# A helical minibinder on a putative transcriptional regulator

The surface covered by this binder belonged to a putative transcriptional regulator from Desulfovibrionaceae, and it had two parts. One was a long helix carrying a stripe of leucines and isoleucines bordered by charged residues. The other was a patch of polar, aliphatic and aromatic side chains nearer the amino terminus.

Target sequence: MTDEQLYKIGEVARLLDVNSSVLRYWETEFPRLTPVRTEGGQRLYTPAHLVLLKEIKRLLYDEKRTIQGARQALEAQFPAQPGSTELTSPPGLHQTDPHRDLLLEITAELRAIRRLLEDE

Starting binder, 69 residues: QNDGGDDDDDRSREIAALIEETEPMIPEIMALVKRKLRRANDDSERELLEAIEFKLNQIRETVNDIKAS

Both helices of the binder lay against the long target helix, and the beginning of the second reached the amino-terminal patch. All structures were computed, and every verdict on binding came from a prediction rather than a measurement. Each mutant was compared with the parent sequence, meaning the best design up to that point.

## The middle of the second helix

The first mutant carried Ala51→Gly, and its predicted hold on the target was neither tighter nor looser. Neither residue made a steady target contact, so the methyl group appeared dispensable. Although binder Arg11 gained a salt bridge to target Asp97 elsewhere, the parent sequence was kept.

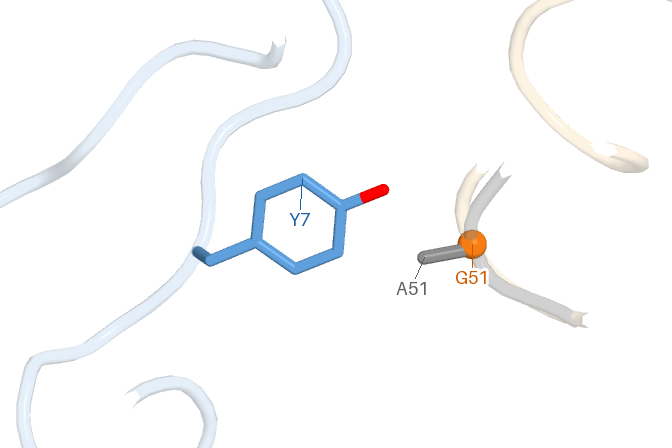
Ala51→Gly is shown with target Tyr7, the old binder overlaid on the new pose, with the old side chain gray, the new one orange and target residues blue. Only one of the repeated predictions is pictured each time, with dashes for its possible hydrogen bonds; only those that persist from model to model count as bonds in the text.

Applied to this binder, Lys55→Arg was predicted to be beneficial for binding. Lysine had lain against target Glu109 and formed a salt bridge with it. Arginine kept the bridge, hydrogen-bonded to the backbone of target Arg65 and touched Thr66, probably because its broad guanidinium group can serve several partners at once. This mutant became the parent sequence.

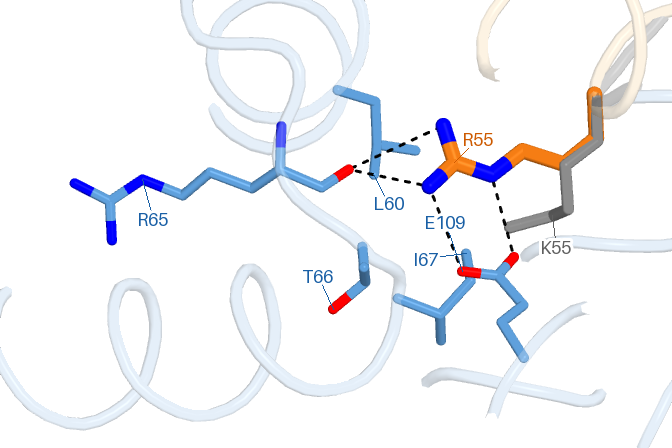
Lys55→Arg is shown with target Leu60, Arg65, Thr66, Ile67 and Glu109, the old binder overlaid on the new pose.

## Along the long target helix

Introducing Glu14→Gln left the predicted affinity unchanged. A salt bridge and packing against target Arg100 gave way to a hydrogen bond with the same residue, suggesting that a neutral polar partner sufficed there. The replacement was not retained.

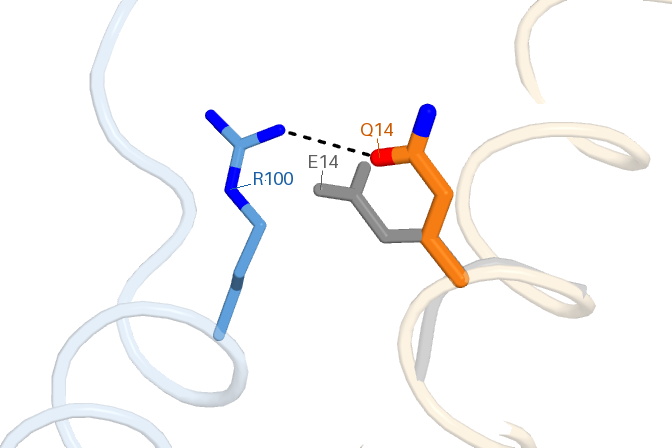
Glu14→Gln is shown with target Arg100, the old binder overlaid on the new pose.

With Phe54→Tyr/Ile59→Leu, the modelled hold was tighter. Either ring at position 54 rested on target Tyr61, and either aliphatic side chain at 59 met target Ile106, Glu109 and Leu110. These unchanged partners did not explain the gain or reveal which replacement was responsible. Both were carried forward.

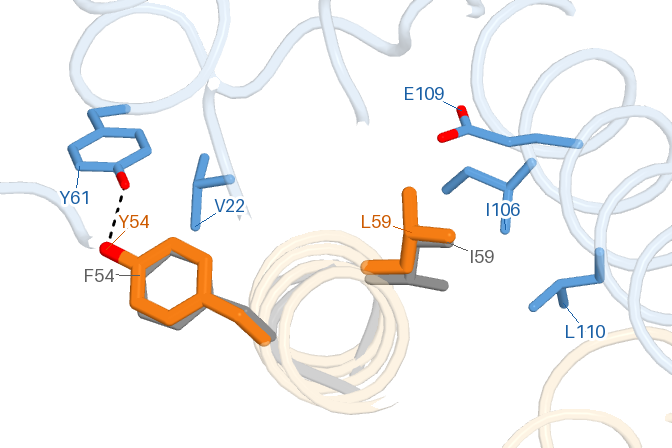
Phe54→Tyr/Ile59→Leu is shown with target Val22, Tyr61, Ile106, Glu109 and Leu110.

Thr22→Ser was predicted to be neutral for binding. Threonine had packed against target Ile106 and hydrogen-bonded to Thr107, whereas the smaller serine only grazed these residues and their neighbours. The loss apparently cost little, but threonine stayed.

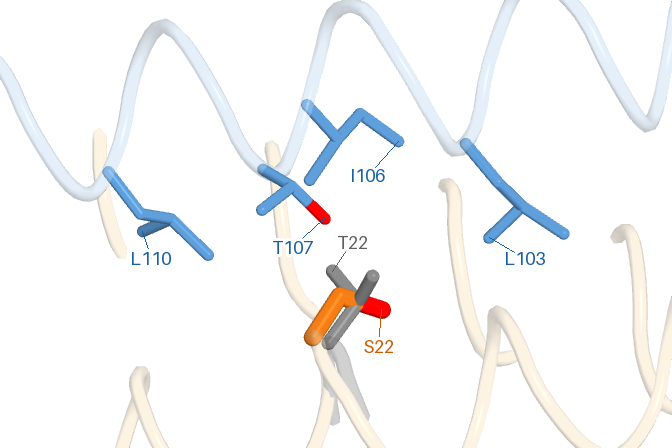
Thr22→Ser is shown with target Leu103, Ile106, Thr107 and Leu110.

Introducing Glu28→Gln made no appreciable difference to the computed affinity. The salt bridge to target Arg114 disappeared, and glutamine found no lasting partner. Ion pairs at the rim of an interface compete with water, which may explain the indifference. Glutamate was kept.

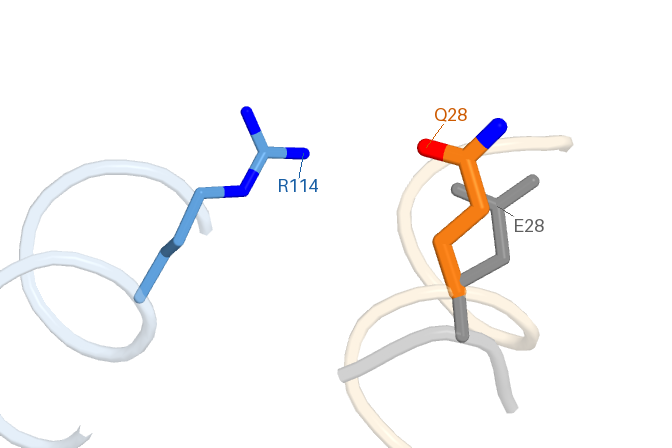
Glu28→Gln is shown with target Arg114.

## The borders of the hydrophobic stripe

The next replacement was Arg55→Trp, and the predicted hold was looser. In the parent sequence, arginine lay against target Tyr25 and Ile67 while bonding to the Arg65 backbone and pairing with Glu109. Tryptophan preserved the packing and added target Leu60, but lost the backbone bond and offered Glu109 only a hydrogen bond. Extra nonpolar surface seemed a poor exchange for charge and polar reach, and arginine remained.

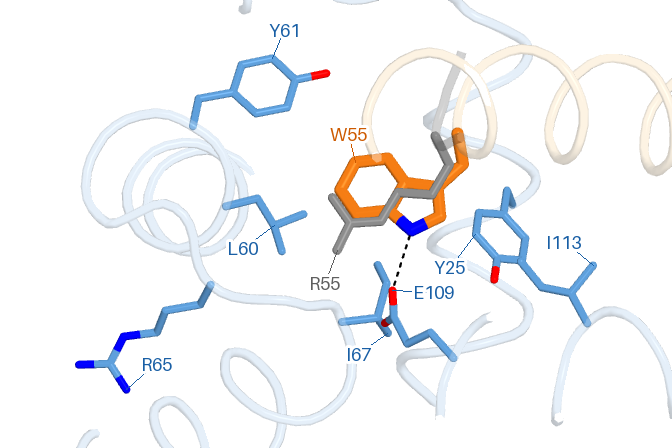
Arg55→Trp is shown with target Tyr25, Leu60, Tyr61, Arg65, Ile67, Glu109 and Ile113.

Applied together, Leu18→Lys/Leu32→Val were predicted to be neutral. Lysine kept leucine's contacts with target Leu103 and Leu104, presumably through its methylene groups, but lost that with Arg100. Valine settled against target Leu117, which the leucine at 32 had only brushed. Opposing effects could have cancelled, and neither replacement was adopted.

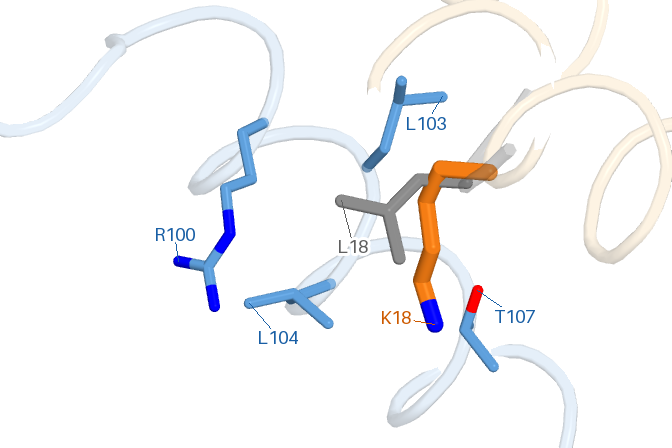
Leu18→Lys is shown with target Arg100, Leu103, Leu104 and Thr107.

## The two ends of the second helix

Introducing Ser44→Asp/Tyr54→Phe increased the predicted affinity. Serine had scarcely reached target Arg24, whereas aspartate packed against it and formed a salt bridge. The ring at 54 stayed on target Tyr61. The new charge pair was a plausible cause, although this double mutant could not establish it. Both replacements entered the parent sequence.

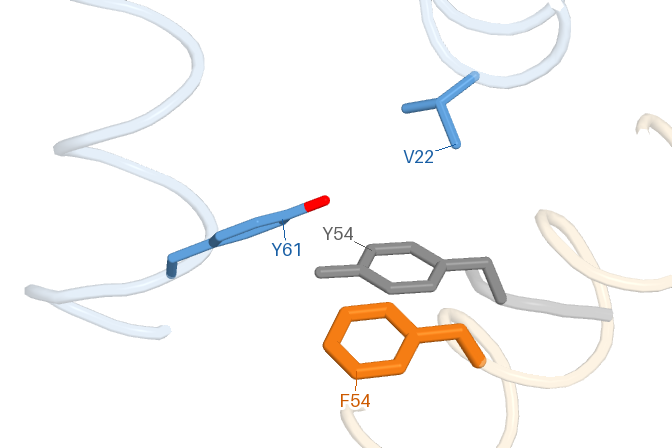
Tyr54→Phe is shown with target Val22 and Tyr61.

With Ser69→Gln, at the binder's carboxyl terminus, the modelled hold became much tighter. Serine had hydrogen-bonded to target His99, and glutamine both bonded to it and packed against it. The longer side chain may have seated this end of the binder more securely, though the change in contacts was modest for so large a gain. Glutamine was carried forward.

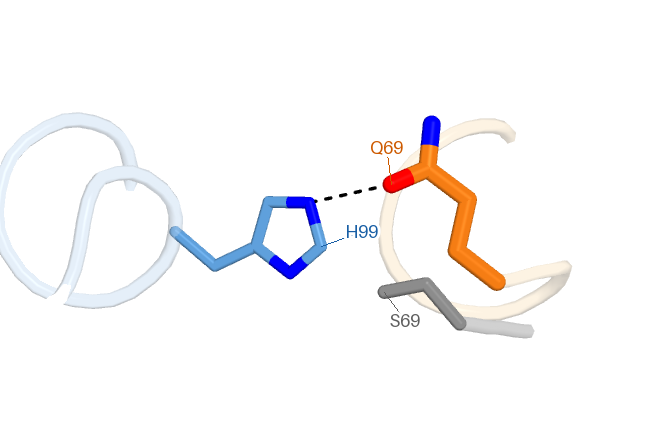
Ser69→Gln is shown with target His99.

## The nonpolar core

Asp3→Pro/Ile29→Leu/Ala51→Gly was predicted to benefit binding. Position 3 had no steady target contact before or after. Leucine at 29 added target Ile113 to isoleucine's partners, Leu110 and Arg114. Alanine at 51 had by now come to rest on target Ser21, Val22 and Tyr25, which glycine only skimmed. Elsewhere, binder Glu28 paired with target Arg114 and binder Glu47 bonded to target Ser20.

Glycine alone had been neutral in the starting binder, which hinted at a better fit of leucine, but its surroundings had since changed and the credit remained uncertain. All three replacements were kept.

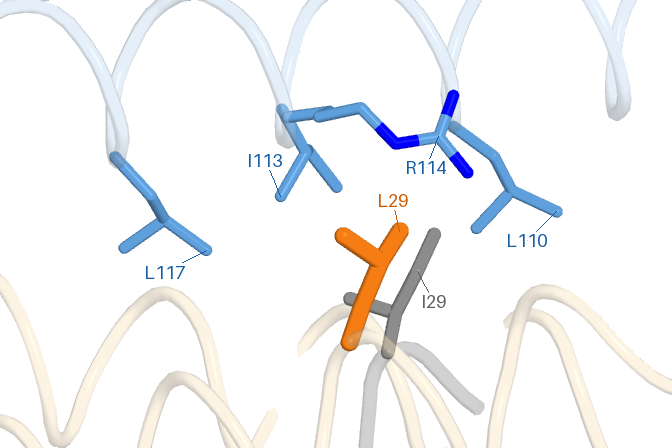
Ile29→Leu is shown with target Leu110, Ile113, Arg114 and Leu117.

Introducing Thr22→Gln/Leu32→Phe/Ile52→Leu decreased the computed affinity. Glutamine kept the hydrogen bond to target Thr107, added one to the Leu103 backbone and packed against Leu110 instead of Ile106. Phenylalanine stayed on target Leu117, while leucine at 52 kept target Tyr25 and exchanged Leu116 for Ile113. Other contacts vanished, including the bridge from binder Glu28 to target Arg114. The bulkier or reshaped side chains may together have disturbed the fit, and the mutant was set aside.

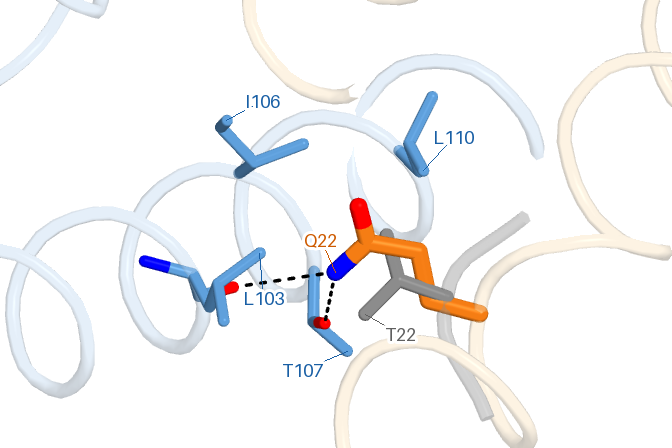
Thr22→Gln is shown with target Leu103, Ile106, Thr107 and Leu110.

## In and around the amino-terminal patch

After Glu50→Leu, the predicted hold was neither tighter nor looser. Both side chains made only glancing contact with target Ser21, so leucine probably had little surface against which to bury itself. The parent sequence stood.

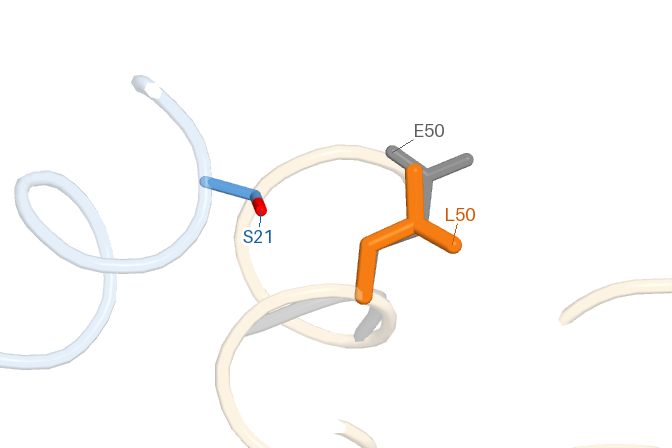
Glu50→Leu is shown with target Ser21.

Leu29→Val/Gly51→Asn was predicted to be severely detrimental to binding. The shorter valine retained target Ile113 but lost Leu110 and Arg114. Asparagine met target Tyr61, whereas glycine had lain lightly over Ser21, Val22 and Tyr25. Binder Asp44 also lost its bridge to target Arg24, and binder Val33 its contact with target Leu117. Too little bulk at one site, too much at the other, or both may have shifted the binder. Neither replacement was kept.

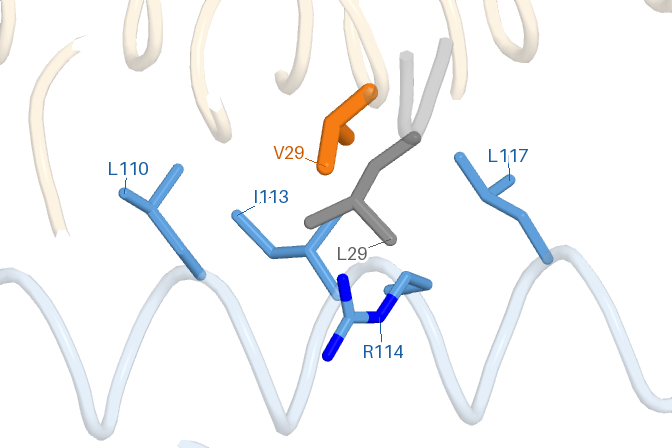
Leu29→Val is shown with target Leu110, Ile113, Arg114 and Leu117.

Introducing Glu47→Asp left the expected affinity about the same. The shorter acid still lay against target Ser21 and Arg24, but gave up the hydrogen bond to Ser20 and the salt bridge to Arg43. Those links therefore seemed inessential, though glutamate remained in the parent sequence.

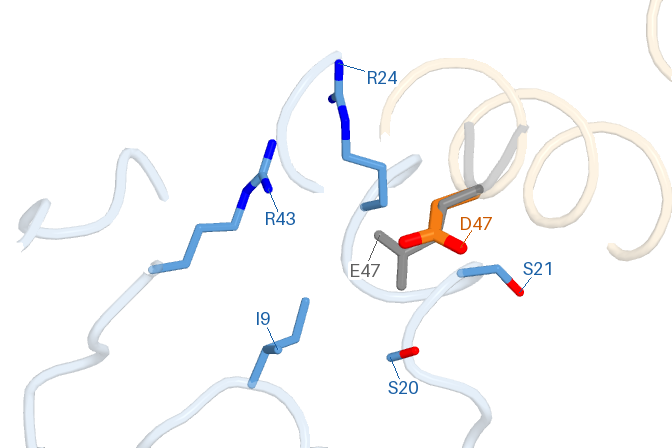
Glu47→Asp is shown with target Ile9, Ser20, Ser21, Arg24 and Arg43.

With Phe54→Tyr alone, the modelled hold was essentially unaltered. Phenylalanine touched target Val22 and Tyr61, and tyrosine only Val22. This indifference to the hydroxyl suggested that binder Leu59 and Asp44 had driven the earlier gains involving position 54, although those arose in different backgrounds. Phenylalanine stayed.

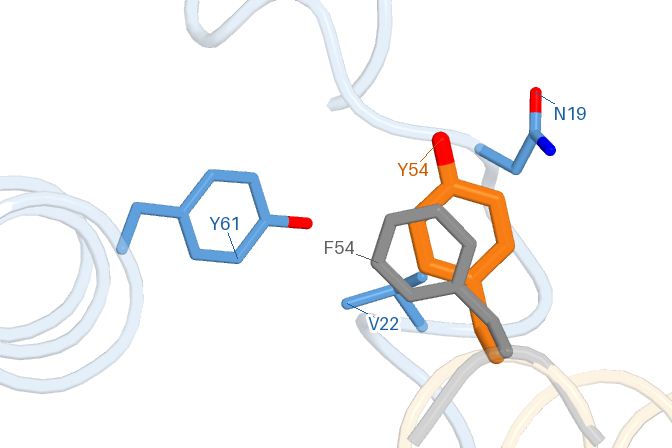
Phe54→Tyr is shown with target Asn19, Val22 and Tyr61.

## The interface as a whole

The best design carried Asp3→Pro/Ile29→Leu/Ser44→Asp/Ala51→Gly/Lys55→Arg/Ile59→Leu/Ser69→Gln. It was predicted to bind far better than the starting binder, and its interface was modelled with confidence.

Final sequence: QNPGGDDDDDRSREIAALIEETEPMIPELMALVKRKLRRANDDDERELLEGIEFRLNQLRETVNDIKAQ

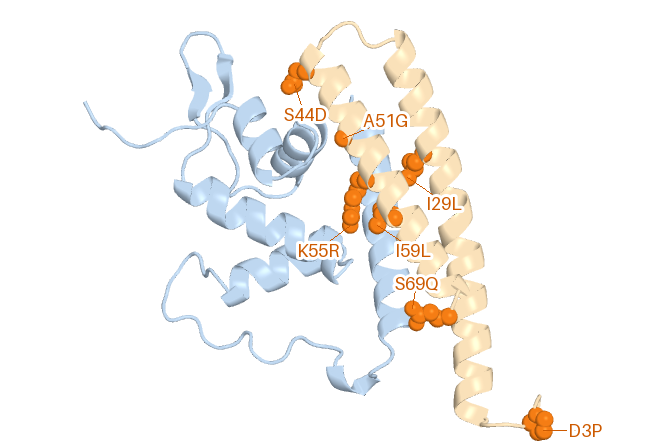
The whole final complex is shown with the target pale blue, the binder pale orange and the side chains that differ from the start as orange spheres.

The predictions favored an aliphatic binder face along the target stripe from Leu103 to Leu117. It included leucines at binder positions 29 and 59, with Ile52 and the unvaried Ile15, Ile19, Met25, Ile26 and Ile66. The clearest individual preferences were for arginine at 55, linking target Glu109 to the Arg65 backbone, and glutamine at 69, against target His99. At the amino-terminal patch, the favored binder offered aspartate at 44 to target Arg24 and Arg43, a small residue at 51, and phenylalanine or tyrosine at 54.

Binder positions 14, 28, 47 and 50 tolerated the replacements tried, as position 22 did serine. The changes to avoid, on these predictions, were tryptophan at 55, a shortened side chain at 29 together with an enlarged one at 51, and added bulk at 22 and 32 combined with leucine at 52.